The starting design is a 68-residue helical minibinder, modelled with its second and third helices lying across the strands and loops of a SPOR domain-containing protein from Ligilactobacillus salivarius. All structures and binding effects described here are computed, not measured.

Target sequence: MESVYIVQMTFSGVKNYVVGVFENLEDAEKVATDKMSKVTNDYYWVDGIPGTKFLVENAKEKIQVMLTVKKYLVNNK

Starting design: SLEDVKEITSESIEIMKEIMKYNKNKDEVAIEAVFEVADVARKYKGITREELKIIYREVLKFVDEELN

Folding the sequences together gives this model.
């Protein structure tokens, strides 16, 4: 295992925290979508930074929560 | 519209330039970029999900390039 995926949850203006650490992307994405589903079922994935994905709610109002899935190399050597 | 996409992108990038004067942590800045794009985009009627995905990608790419 050379990499892990870390899921973080961020609340606008409050705090972010680690939701979990996963060995594969699919598990990380499932946990992220499960977390977001408690807030809204209207969301989508965005990217733009290699190794990081963002799960954003599709809100017409100010968004309140966002999740990130970021790939980390286990042995950064 | 294409014009709105360009305006939201440009405004968001200007905000991120100011933020990056005081925060060099790419992870924190990237998170802020997502919230800032959403805030700027709220001012524009009729922005589609596909247009928002384009805007997020461009702003996040800018952050990555500037803080790489």
């Amino acid at each position: 295992m050379e990499s892990v995926y870390i899921v973080q949850m961020t609340f606008s203006g409050v705090k972010n925290y680690v939701v979990g650490v996963f060995e594969n992307l699919e598990d990380a994405e499932k946990v992220a979508t499960d977390k977001m589903s408690k807030v809204t079922n209207d969301y989508y994935w965005v990217d733009g930074i290699p190794g990081t994905k963002f799960l954003v709610e599709n809100a017409k109002e100010k968004i309140q929560v966002m999740l990130t899935v970021k790939k980390y190399l286990v042995n950064n050597k | 519209s294409l014009e709105d996409v360009k305006e939201i992108t440009s405004e968001s990038i200007e905000i991120m330039k100011e933020i990056m004067k005081y925060n060099k942590n790419k992870d924190e800045v990237a998170i802020e970029a997502v919230f800032e794009v959403a805030d700027v985009a709220r001012k524009y009627k009729g922005i589609t999900r596909e247009e928002l995905k384009i805007i997020y990608r461009e702003v996040l790419k800018f952050v990555d390039e500037e803080l790489n």

On helix 2, Ile31, Val34 and Phe35 gather around target Met66. On helix 3, Tyr56 and Leu60 cover a hydrophobic stretch that includes target Tyr44, Val46 and Phe54, while Arg49 and Arg57 form salt bridges with target Asp42 and Asp47. Throughout, residues belong to the binder unless marked as the target's.

The first candidate changes Ala41 to Phe on helix 2 and Asp64 to His on helix 3. Ala41 has no steady partner, while Asp64 rests against target Ile49. Predicted binding is much weaker, and no reliable bound pose emerges. A bulky ring may not fit at position 41 in this design, but there are no contacts to confirm that.

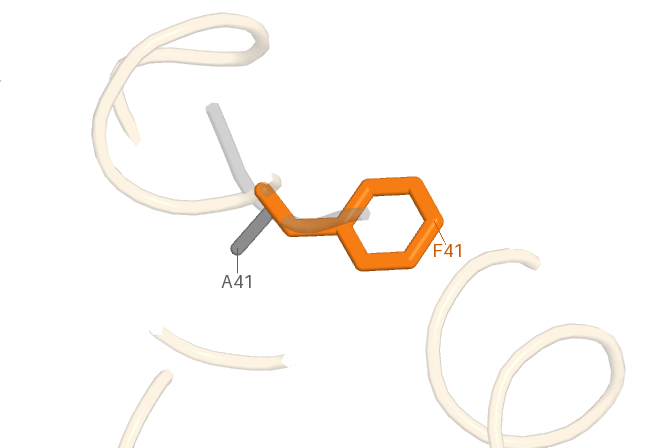
Ala41 to Phe, overlaid on the earlier pose, with the old side chain gray and the new one orange; target residues, blue in close-ups, are too distant to appear. Each close-up shows one of several predicted models, with close polar atoms joined by dashes; the description keeps to bonds found in a majority of the models.

The next candidate pairs Thr9 to Ile, away from the interface on helix 1, with Ala38 to Gly, where helix 2 meets target Ile63. Predicted binding is about the same, so the starting design stays. Ile9 finds no partner and Gly38 only grazes target Ile63, suggesting that the alanine's methyl group contributes little.

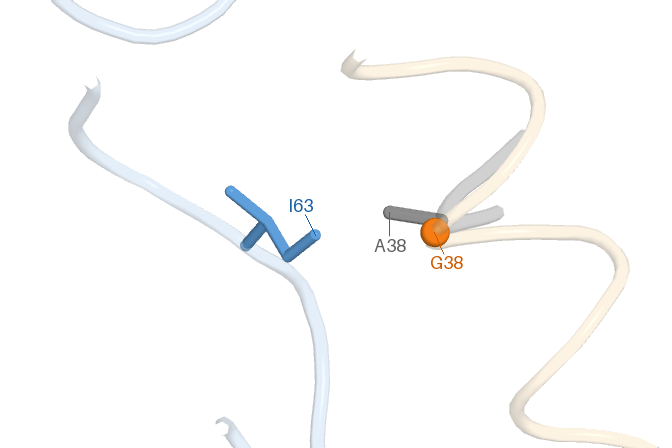
Ala38 to Gly beside target Ile63.

Ile31 to Tyr, Asp39 to Gln and Tyr56 to Val come together. Ile31 touches target Thr10 and Met66, Asp39 skims target Lys62, and Tyr56 spans target Tyr44, Val46 and Val56. The result is much weaker predicted binding. Tyr31 adds hydrogen bonds to the backbone of target Ser12 and Gly13, and Gln39 stays peripheral. However, the binder's Val56 reaches only target Val46, and Val34 and Phe35 lose contacts. Lost hydrophobic packing probably outweighs the new bonds.

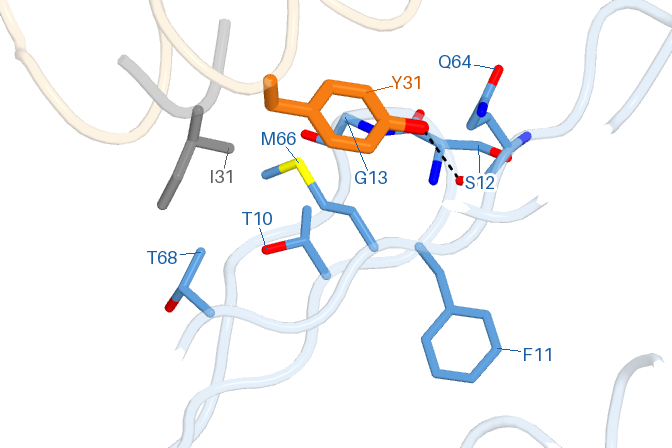
Ile31 to Tyr near target Thr10, Ser12, Gly13 and Met66.

Another candidate combines Ala38 to Leu, against target Ile63, with Leu52 to Trp and Tyr56 to Phe, both against target Tyr44. Predicted binding becomes far weaker. The complex cannot be modelled with confidence, so crowding by the larger leucine and tryptophan is only a plausible guess.

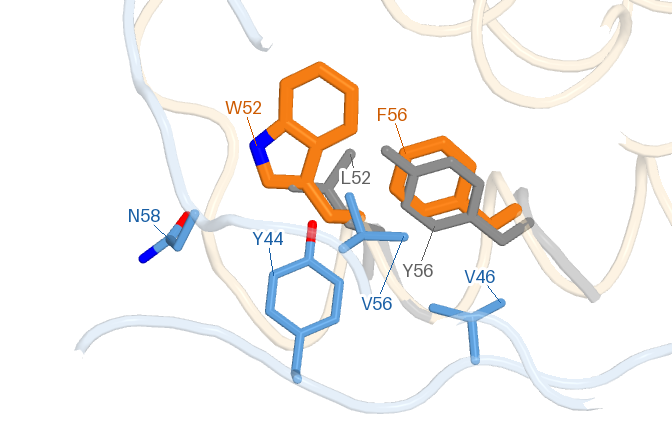
Tyr56 to Phe and Leu52 to Trp, with target Tyr44, Val46, Val56 and Asn58.

Val34 to Glu and Tyr56 to Trp alter the middle of the interface, where Val34 meets target Phe54 and Met66 and Tyr56 covers the patch around target Val46. Again predicted binding is much weaker, with no dependable pose. Burying a charge among hydrophobic groups is costly, and the larger ring may also fit poorly.

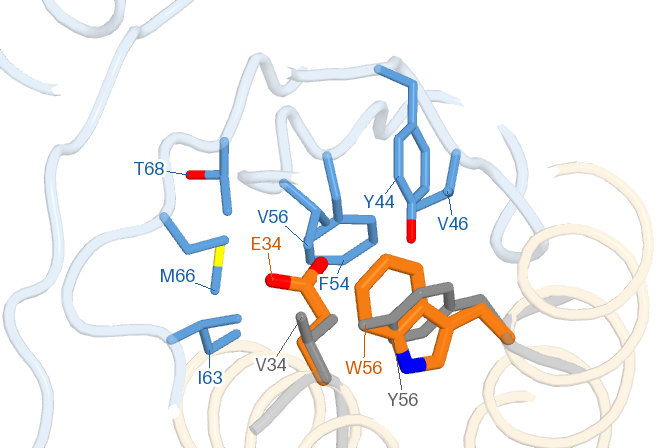
Tyr56 to Trp and Val34 to Glu, overlaid on the earlier pose near target Tyr44, Val46, Phe54 and Met66.

Next come Ile31 to Val, Arg49 to Pro and Leu60 to Phe. Ile31 contacts target Thr10 and Met66, Arg49 pairs with target Asp42, and Leu60 lies against target Gly48, Ile49 and Phe54. Together they make predicted binding far weaker. Phe60 additionally reaches target Val46, but Val31 loses target Thr10 and both helix 3 salt bridges disappear. Those losses likely exceed what the ring adds.

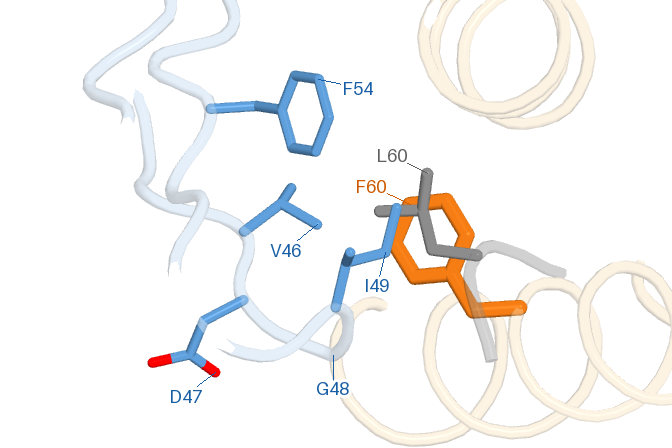
Leu60 to Phe among target Val46, Gly48, Ile49 and Phe54.

Arg42 to Pro and Arg49 to Asp replace one arginine lying along target Glu61 and Lys62 and another paired with target Asp42. Predicted binding is weaker. Pro42 hardly reaches the target, while Asp49 keeps target Tyr44 and hydrogen-bonds to target Asn58 but gives up the salt bridge. That loss, or proline disturbing helix 2, could be responsible.

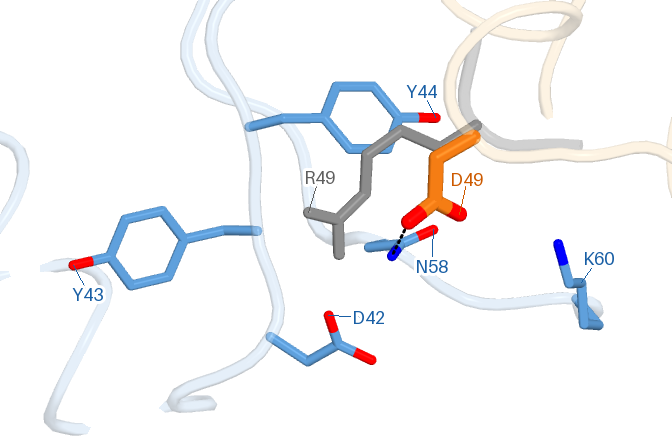
Arg49 to Asp near target Asp42, Tyr44 and Asn58.

The following candidate carries Ile31 to Val and Val34 to Met, both beside target Met66, plus Tyr56 to Phe over target Tyr44, Val46 and Val56. Its predicted binding is much weaker. Met34 gains target Val46, but Val31 loses target Met66 and Phe56 loses target Val56. Even conservative mutations appear able to upset this close fit.

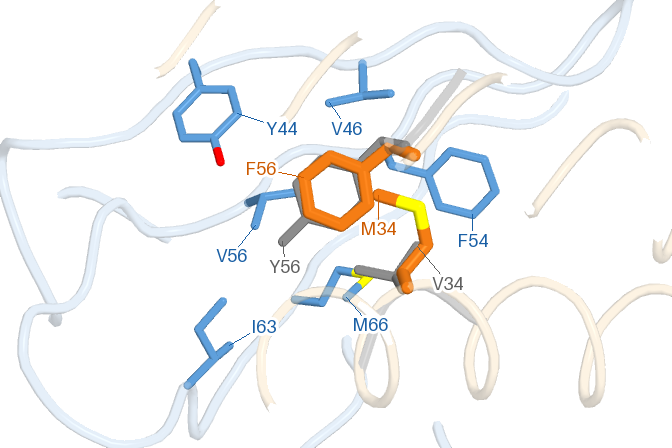
Val34 to Met and Tyr56 to Phe, with target Tyr44, Val46, Phe54, Val56 and Met66.

Lys26 to Leu, Ala38 to Gly and Arg42 to Ala all fall on helix 2. Lys26 has no lasting contact, Ala38 touches target Ile63, and Arg42 touches target Glu61 and Lys62. Predicted binding is stronger, and this becomes the best design so far. Leu26 reaches target Ile49, Ala42 keeps target Glu61, and Asp39 settles against target Lys62, which Gly38 just brushes. The added hydrophobic contact may help, as may smaller side chains facing the target's loop, although Gly38 brought no evident gain earlier.

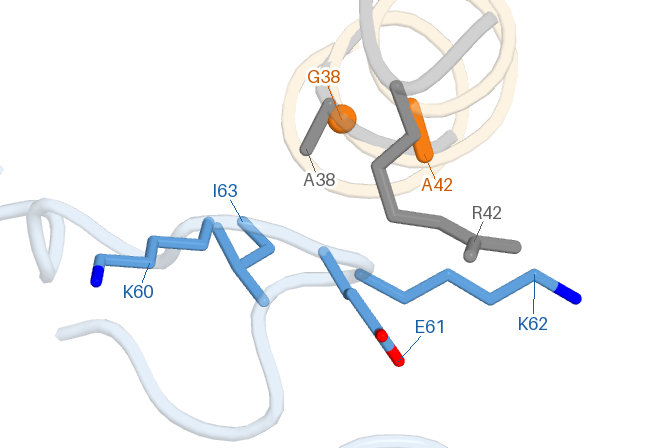
Arg42 to Ala and Ala38 to Gly facing target Lys60, Glu61, Lys62 and Ile63.

On that background come Val34 to Ile, Ala42 to Lys and Tyr56 to Leu. Val34 touches target Phe54 and Met66, Ala42 touches target Glu61, and Tyr56 covers target Tyr44, Val46 and Val56. This gives weaker predicted binding. Lys42 gains no partner, and Ile34 picks up target Val56 as Leu56 releases it. Leucine may be an incomplete substitute for the broad aromatic ring.

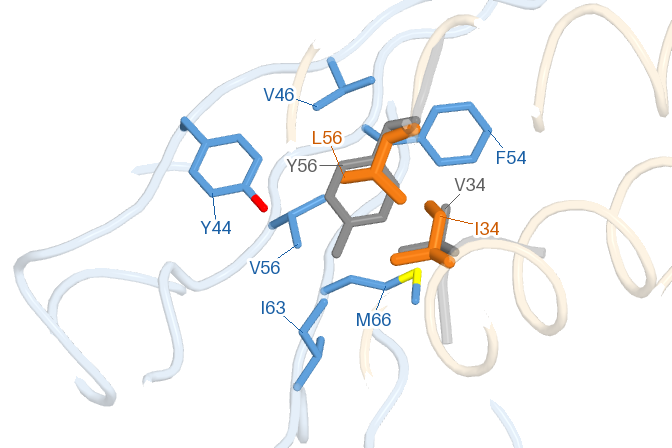
Val34 to Ile and Tyr56 to Leu around target Tyr44, Val46, Phe54 and Val56.

Leu52 to Lys and Asp64 to His lie toward opposite ends of helix 3. In the best design so far, Leu52 only brushes target Tyr44 and Asp64 touches target Ile49. Predicted binding grows stronger, and both mutations are carried forward. Lys52 lies along target Tyr44 and hydrogen-bonds to target Asn58 and the backbone of target Ala59, a role suited to a long carbon chain with a polar tip. His64 contacts target Ile49 and Pro50, and helix 2 gains contacts too. Either mutation could supply the benefit.

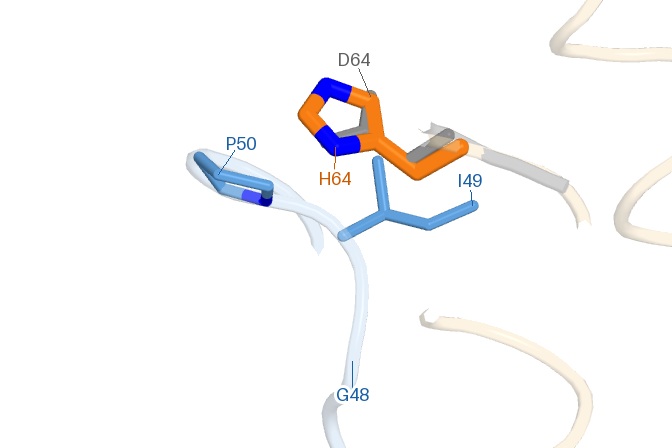
Asp64 to His beside target Gly48, Ile49 and Pro50.

Phe35 to Lys is then paired with His64 to Tyr. Phe35 nestles between target Thr10 to Ser12 and target Ile63 to Met66, while His64 meets target Ile49 and Pro50. Predicted binding turns weaker. Tyr64 keeps the same partners, but Lys35 makes only glancing contact, so the vacated aromatic site is the likelier cause.

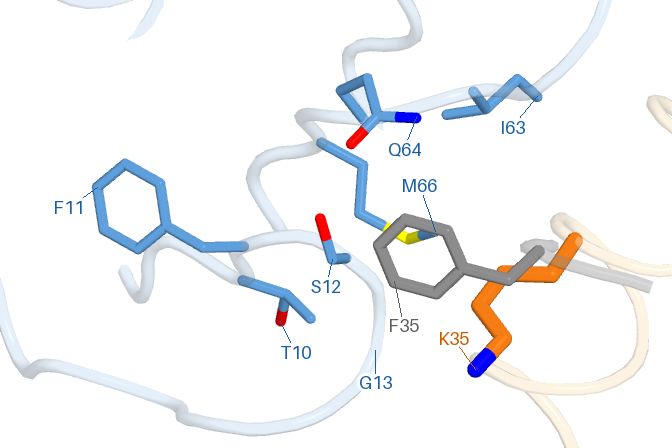
Phe35 to Lys near target Thr10, Ser12, Ile63 and Met66.

Another candidate makes Ile19 to Val, Ile31 to Thr and Ala41 to Phe. Ile19, on helix 1, and Ala41 lack steady partners, whereas Ile31 touches target Thr10 and Met66. Predicted binding is essentially unchanged, and the mutations are not kept. Thr31, branched like isoleucine, holds both partners, and Phe41 skims target Tyr44, though some neighbouring contacts fade. Phe41 and His64 coexist here, so their poor showing in the first candidate seems to depend on the surrounding sequence.

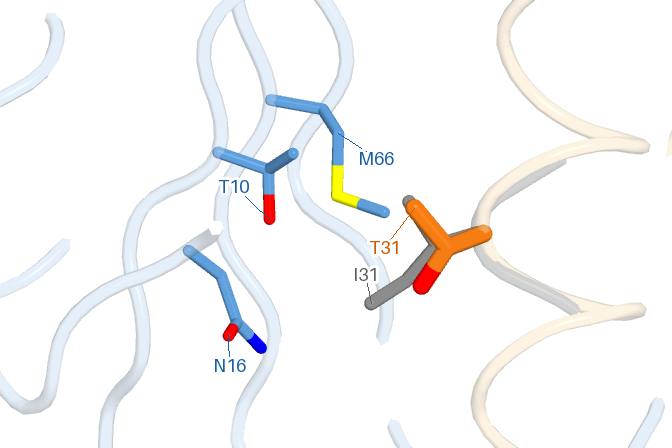
Ile31 to Thr with target Thr10, Asn16 and Met66.

Leu26 to Lys, Gly38 to Ala and Lys52 to Leu restore starting residues. Leu26 touches target Ile49, Gly38 grazes target Lys62 and Ile63, and Lys52 engages target Tyr44, Asn58 and Ala59. Predicted binding is far weaker than for the best design so far. Ala38 regains target Ile63, but position 26 loses its contact and position 52 its hydrogen bonds. This supports the replaced residues as a group, without separating their contributions.

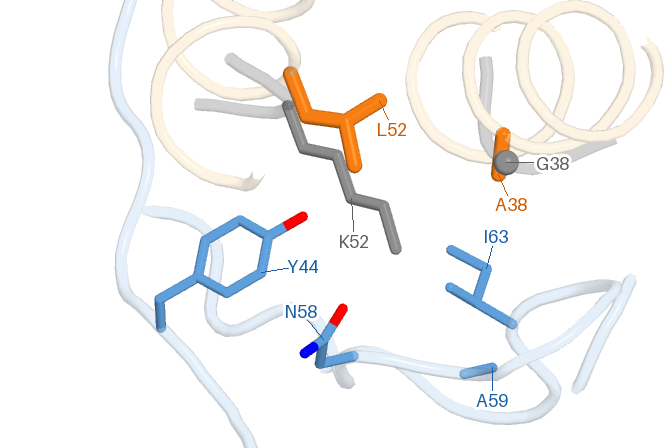
Lys52 to Leu and Gly38 to Ala, with target Tyr44, Asn58, Ala59 and Ile63.

Arg49 to Lys comes with His64 to Ile. Besides pairing with target Asp42, Arg49 now hydrogen-bonds to the backbone of target Tyr43, and His64 touches target Ile49 and Pro50. Much weaker predicted binding follows. Lys49 preserves the salt bridge but not the backbone bond, and Ile64 loses target Pro50. Shape and hydrogen bonding may therefore matter even when charge is conserved.

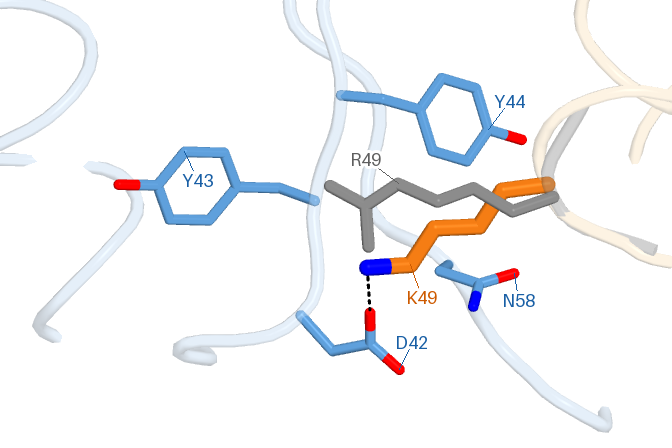
Arg49 to Lys near target Asp42, Tyr43, Tyr44 and Asn58.

A further candidate combines Phe35 to Leu, Arg49 to Pro and Arg57 to Glu. Phe35 fills the site between target Thr10 and Met66, and the arginines pair with target Asp42 and Asp47. Predicted binding is far weaker. Leu35 retains only target Ser12 and Ile63, and both salt bridges vanish. Glu57 hydrogen-bonds to the backbone of target Asp47 but brings like charges together. Reduced packing and repulsion probably both contribute.

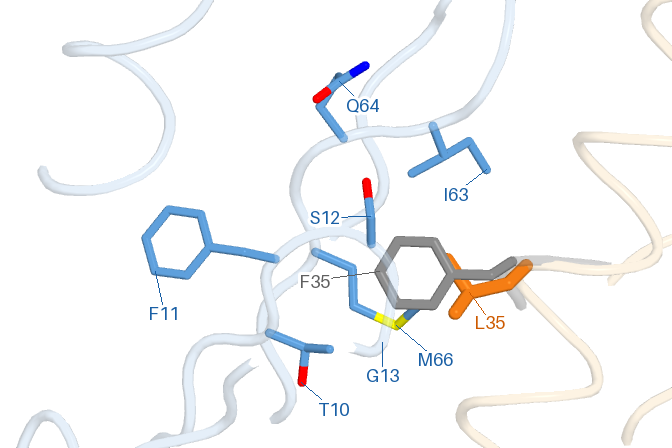
Phe35 to Leu among target Thr10, Ser12, Ile63 and Met66.

The best design overall carries Lys26 to Leu, Ala38 to Gly, Arg42 to Ala, Leu52 to Lys and Asp64 to His. Its predicted binding is much stronger than the starting design's, and its interface is modelled with confidence.

Final design: SLEDVKEITSESIEIMKEIMKYNKNLDEVAIEAVFEVGDVAAKYKGITREEKKIIYREVLKFVHEELN

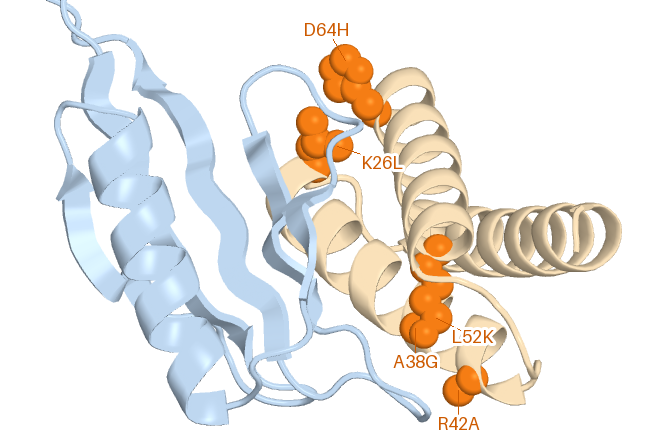
The final complex, with the target pale blue, the binder pale orange and the side chains that differ from the start as orange spheres.

For this target, the predictions favor a closely fitted hydrophobic centre: Val34 against target Phe54 and Met66, Phe35 between target Thr10 and Ile63, Tyr56 across target Tyr44, Val46 and Val56, and Leu60 beside target Ile49 and Phe54. Position 31 suits isoleucine and appears to tolerate threonine. Around that centre, they favor arginines at 49 and 57 facing target Asp42 and Asp47, and a lysine at 52 reaching target Asn58 and Ala59. Asp27, never varied, pairs with target Lys70. At the edges, they favor Leu26 and His64 around target Ile49, with small residues at 38 and 42 beside the loop bearing target Lys62.

The predictions argue against charges at 34 or 35, replacing Tyr56, large hydrophobic groups at 38 and 52, prolines at 42 or 49, and acidic residues facing the target's aspartates. Because every candidate changes several positions, these preferences are inferences from combinations of mutations.